The target was a WXG100 family type VII secretion target from Mycobacteroides.

Target sequence: MDGRSDSGGVIRVRPEELHHSAAMLHEIAQDLKTAHGQAHGQLTDLLSEFGEGPARSMLAEHLSTWEEETRSHHEHLTGQAEFHTTMAHKFVEIDKL

Starting minibinder: MSAEEKEKIKKEIKKELDEENKKGFSDTKPQAELKRAILKDESLSPEQKERILTIVASIRAYSFRAKPKALKVRNNAL

All structures and binding effects here came from computational prediction, not from lab measurements.

Next to the starting design, the K11E+F25L+L34Y+K67S variant was predicted to bind worse. In the original binder, K11 lay against target I11, F25 covered H73, H76 and L77, and L34 nestled among M58, L59, H62 and W66, while K67 had no consistent partner. The variant could not be placed reliably on the target, so its contacts offered no explanation.

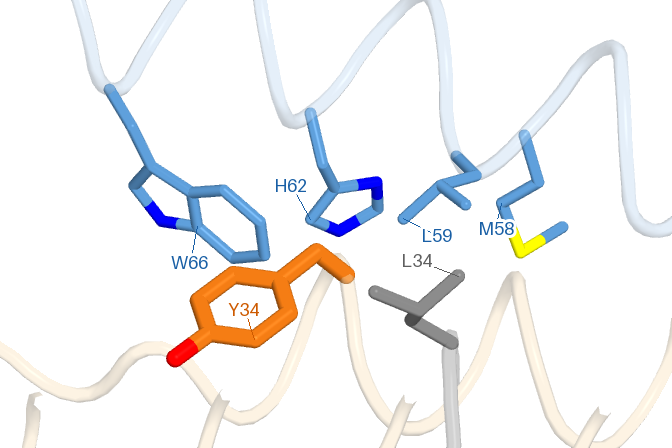
L34Y near target M58, L59, H62 and W66, with the variant overlaid on the earlier pose (old side chain gray, new one orange, target residues blue). In every panel, a dashed line is a polar contact in that particular model; the discussion ignores those that don't recur across predictions.

For K6F, computed affinity fell relative to the parent sequence, still the starting design. The lysine in binder helix 1 had rested on target I94 and L97 and hydrogen-bonded to the backbone of D95 and L97. A phenyl ring cannot donate those bonds, a plausible cause, though this variant's pose was also too uncertain to read.

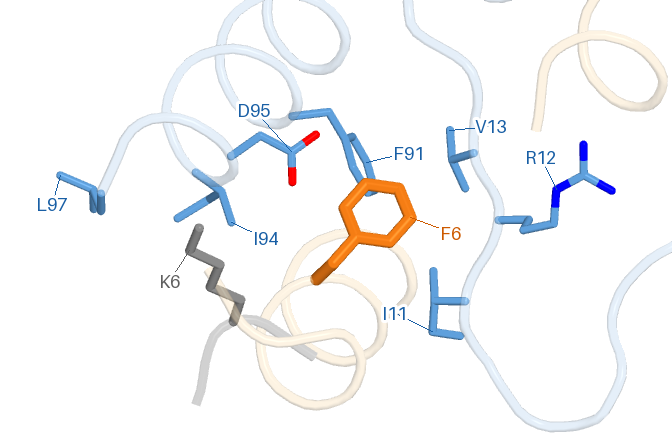
K6F overlaid on the earlier pose, near target F91, I94, D95 and L97.

With E20F+S26L, predicted binding went down. Binder E20, in helix 1, had lain against target Q80 and F83, with a backbone hydrogen bond to Q80, and the backbone of loop residue S26 had bonded to H73. No dependable pose emerged, leaving it unclear which hydrophobic replacement was responsible.

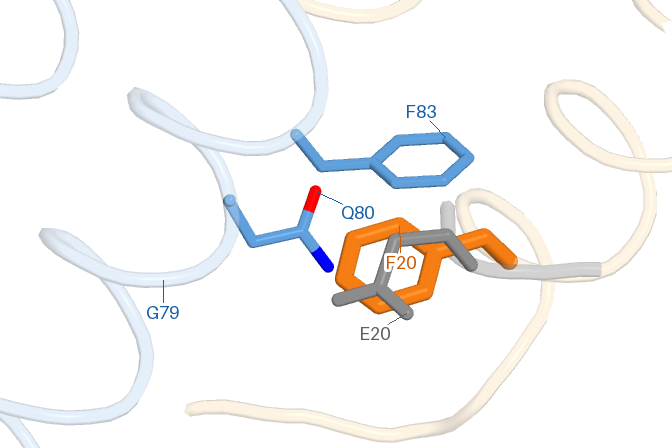
E20F beside target G79, Q80 and F83.

Relative to the parent sequence, M1L+I13L+E33A+K69R strengthened the modelled association. Binder L13 kept the isoleucine's contacts with target M87, K90 and F91 and also reached I94. In helix 3, R69 still leaned on target I28 but added a salt bridge to D31. L1 met target L97 as methionine had, and A33 mostly withdrew from M58. The fuller hydrophobic fit and the new charge pair were both reasonable explanations, although neither was tested alone. This became the parent sequence.

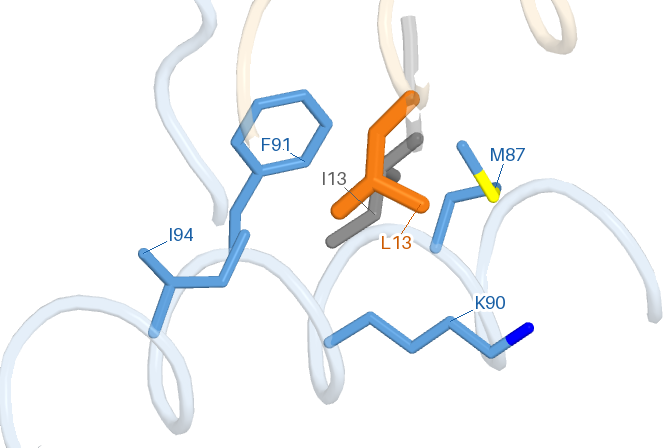
I13L with target M87, K90, F91 and I94.

The predicted effect of L13F+L17F+E20Q+I38N was strongly unfavorable. In binder helix 1, F13 retained the leucine's partners, and F17 kept target L18, F83, H84 and M87 but lost V13. Q20 held its backbone bond to Q80 without lying against that residue, and N38 was as marginal as the isoleucine. Elsewhere, binder K29 left target H62 and T65, and L34 left M58. Neighboring rings on one helix face may have been too bulky, but the modest contact changes did not fully account for so large a drop.

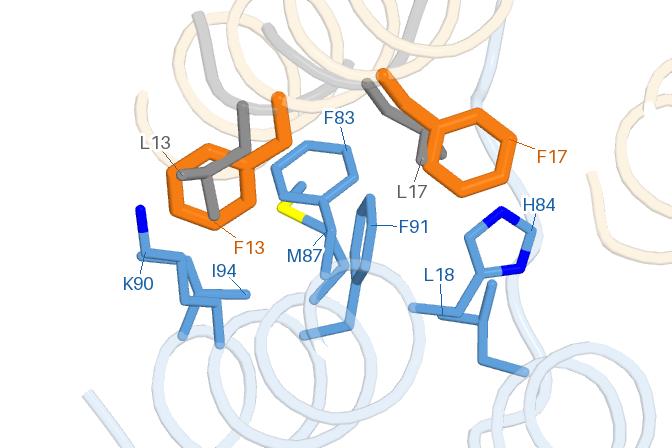
L17F and L13F against target L18, F83, H84, M87, K90, F91 and I94.

The K6I+T28I variant was expected to bind less well than the parent sequence. Binder I6 kept only target L97, giving up I94 and the hydrogen bonds to the target backbone. In the loop, I28 made firmer contact with target E69 and H73 than threonine had, while neighboring K29 lost H62 and T65. As with K6F, the result suggested that hydrophobic bulk was a poor substitute for lysine's amino group, though T28I may have contributed.

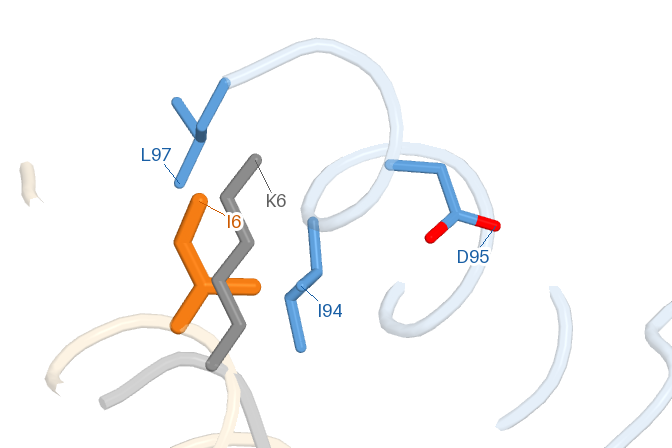
K6I near target I94, D95 and L97.

For K29M, predicted affinity dropped. This binder loop lysine had lain along target H62 and T65, with its backbone bonded to E69. Methionine exchanged all that for contact with W66, and binder K11 and V56 lost target I11 and L43. My inference is that the more hydrophobic side chain drew the loop into a less favorable arrangement.

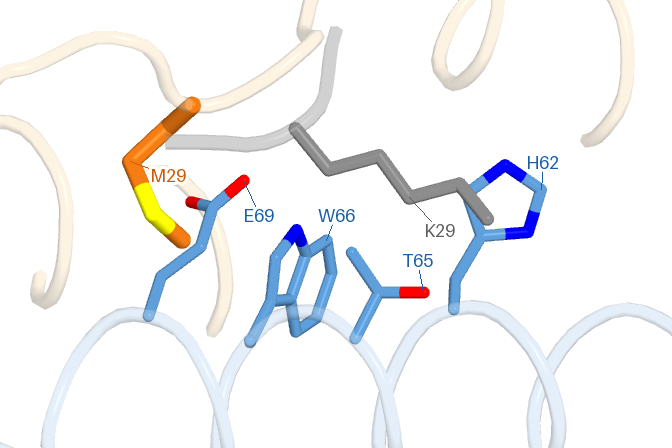
K29M among target H62, T65, W66 and E69.

With F25V, computed binding declined. Valine in this binder loop still touched target H73 and H76 but no longer reached L77. Some contacts shifted elsewhere, including the loss of binder L34's contact with target L59. Since the swap came alone, it was good evidence for the phenylalanine, whose broad ring probably covered the histidines and the leucine in a way a short, branched side chain could not.

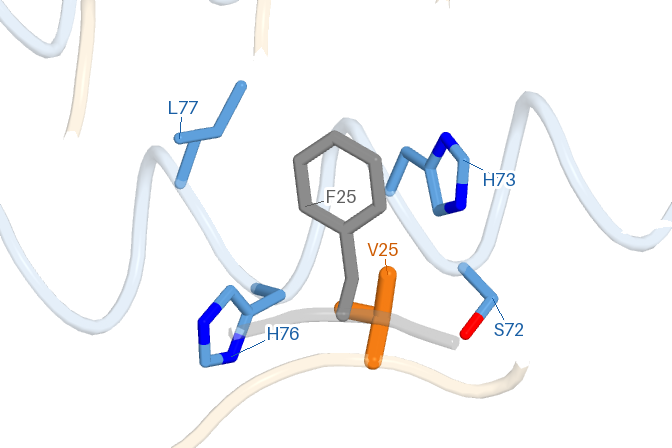
F25V beside target S72, H73, H76 and L77.

Compared with the parent sequence, L1F+E7I+L13A+E20R weakened the predicted association. Binder A13 kept target K90 and F91 but fell short of M87 and I94. I7 could not make the glutamate's hydrogen bond to the backbone of target I11. R20 kept F83 and its backbone bond to Q80 but no longer rested on Q80, and F1 simply took over the L97 contact. Helix 1 thus lost both hydrophobic and polar attachments, and either could have mattered.

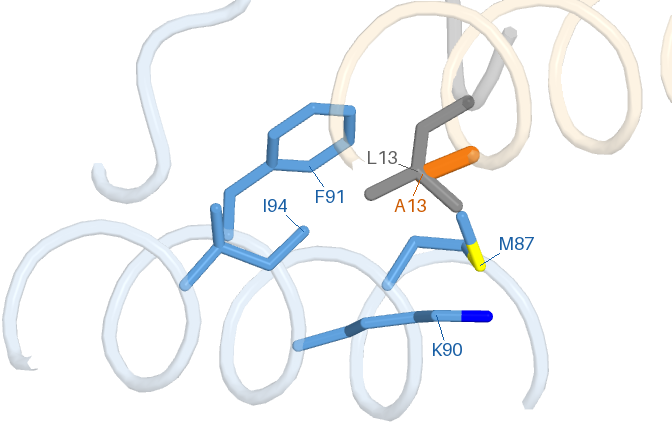
L13A facing target M87, K90, F91 and I94.

L13N+L34E had an unfavorable computed effect on binding. Binder N13 retained only target M87 and F91. In helix 2, E34 hydrogen-bonded to target W66 and stayed against it, but abandoned M58, L59 and H62. A new salt bridge from binder E16 to target K90 was evidently not enough. Both swaps put polar groups on largely hydrophobic patches, where shedding water is likely to be costly.

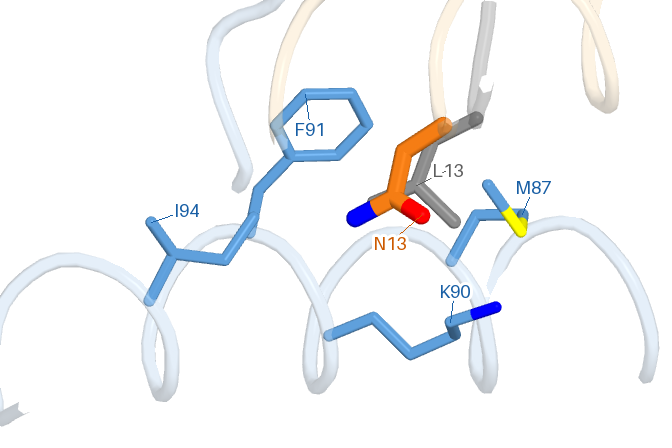
L13N with target M87, K90, F91 and I94.

Next to the parent sequence, the R74K variant was predicted to bind better. Near the end of binder helix 3, lysine touched target L25, Q80 and H84 and hydrogen-bonded to Q80, just as arginine had. Binder Y62 meanwhile lost target D31 and L32. The slimmer side chain may have fitted more comfortably, but the contacts did not explain the gain. K74 was carried forward.

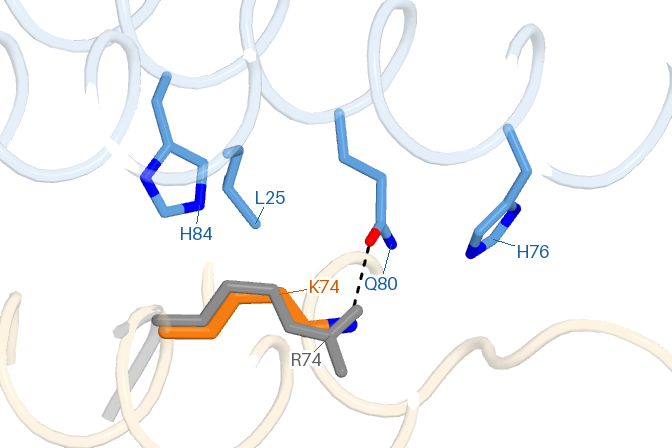
R74K among target L25, H76, Q80 and H84.

For K6E+F25L+L34R+D41Y, modelled affinity fell steeply. Binder E6 lost the hydrogen bonds to the target backbone and put a negative charge close to target D95. The leucine at binder position 25 kept L77 but neither histidine, the reverse of what valine had done. R34 formed a salt bridge with target E69 and kept W66, yet left M58, L59 and H62, while Y41 moved from target A55 to M58. Charge repulsion and poorer hydrophobic coverage probably added up.

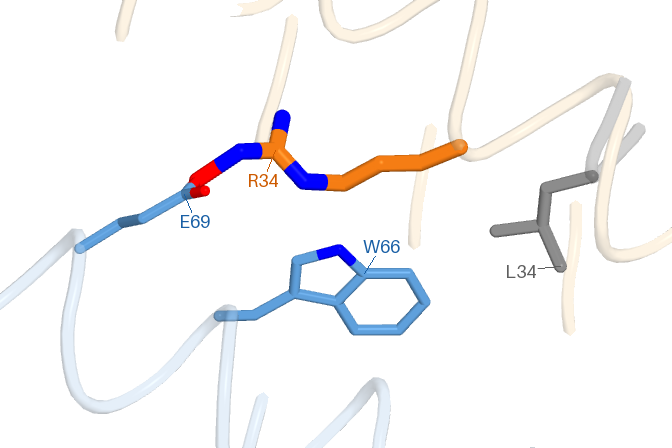
L34R near target W66 and E69, with the earlier binder overlaid on the new pose.

With Q31S+Y62A, predicted binding went up. In the binder loop, S31 traded the glutamine's contact with target W66 for contact and a hydrogen bond with H62. Nearby, binder D27 gained a hydrogen bond to target H73, and T28 bonded to E69 through both backbone and side chain. K29 lost its partners, so those contacts were apparently replaceable. In helix 3, the tyrosine had been resting only on target A35, and alanine just grazed L32, A35 and H36. The rearranged loop looked the likelier benefit, though removing an underused ring could also have helped. Both swaps joined the parent sequence.

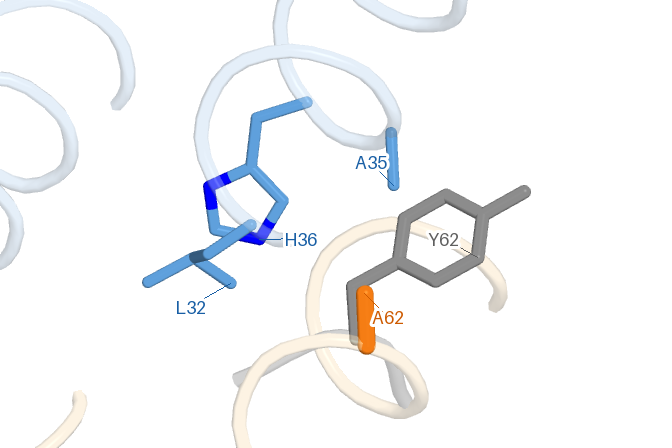
Y62A opposite target L32, A35 and H36.

Relative to the parent sequence, E20L+I52Q+I59A+L78Y greatly weakened the computed association. In binder helix 3, A59 kept target W66 and its backbone bond to H36, but lost the isoleucine's side-chain contacts with H36, A39 and H40. Q52 left target F50 for L43. L20 stayed against Q80 and F83 without the hydrogen bonds to Q80, and terminal Y78 lost a backbone bond to target R4. Stripping hydrophobic surface from helix 3 likely hurt, but every swap gave something up.

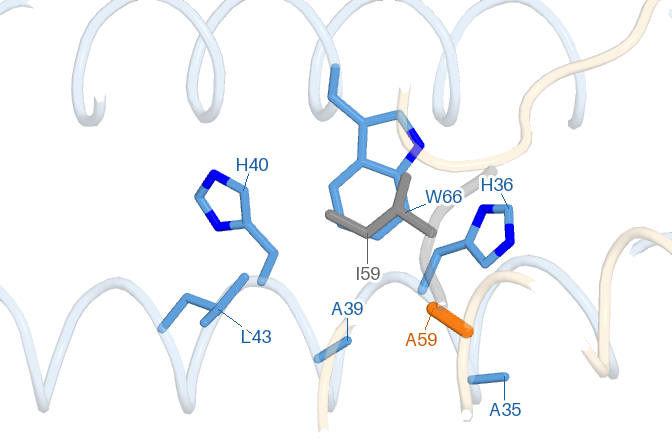
I59A with target A35, H36, A39, H40, L43 and W66.

The modelled effect of K11H+V56W+I59M+A70L was heavily unfavorable. Binder H11 and M59 preserved their predecessors' contacts, and L70 settled on target I28. W56, though much larger than valine, kept target W66 and lost L43. Across the interface, binder L17 came away from target F83 and H84, and E20 lost its backbone bond to Q80. Extra bulk on helix 3 may have shifted the whole binder, with tryptophan a suspect but not a proven cause.

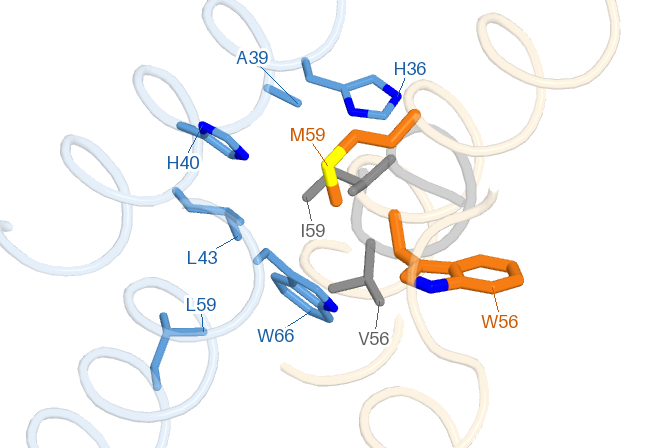
I59M and V56W near target H36, A39, H40, L43, L59 and W66.

The S26E variant was predicted to bind about as well as the parent sequence. Serine and glutamate at this binder loop position both only brushed target H73, so the added charge presumably had little to interact with. The swap was not kept.

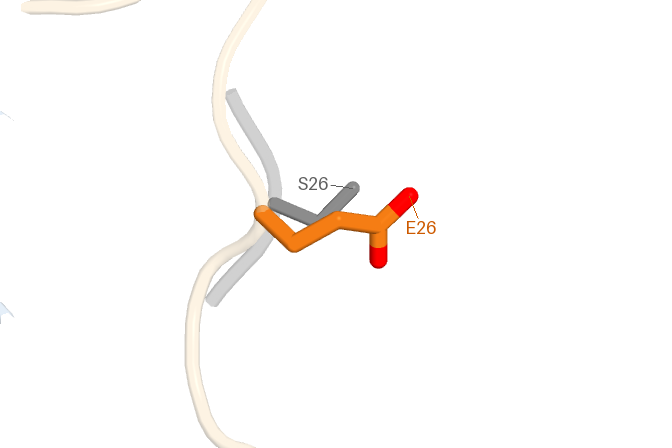
S26E, with no target residue close enough to be drawn.

The best design overall was therefore the start plus M1L+I13L+Q31S+E33A+Y62A+K69R+R74K, with a confidently modelled interface and far better predicted binding than the original.

Final sequence: LSAEEKEKIKKELKKELDEENKKGFSDTKPSAALKRAILKDESLSPEQKERILTIVASIRAASFRAKPRALKVKNNAL

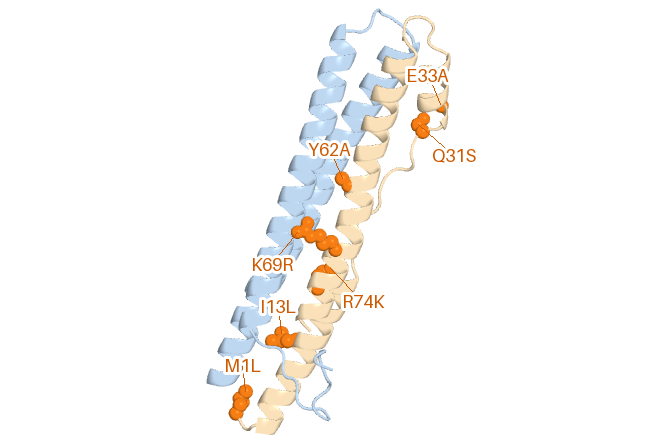
The whole final complex, with the target pale blue, the binder pale orange and side chains that differ from the start as orange spheres.

Taken together, the predictions favored medium-sized aliphatic side chains along the target's helices. Binder L13 and L17 covered the stretch from target F83 to I94, L34 sat among M58, L59, H62 and W66, and I52, I55, V56 and I59 lined the surface from H36 to F50, with V56 and I59 also reaching W66. Binder position 25 favored an aromatic ring broad enough to span target H73, H76 and L77.

Around these patches, the preferred design used polar binder residues: K6 at the target's C-terminal backbone, K10 paired with D95, R69 paired with D31, E20 and K74 at Q80, and the short D27, T28 and S31 bonding to H73, E69 and H62. The predictions argued against replacing K6, especially with an acid beside target D95, against shrinking F25, and against methionine at 29. They also disfavored small or polar residues at 13, charges at 34, and large rings at 13, 17 or 56, although these last lessons came only from combined swaps and were less certain.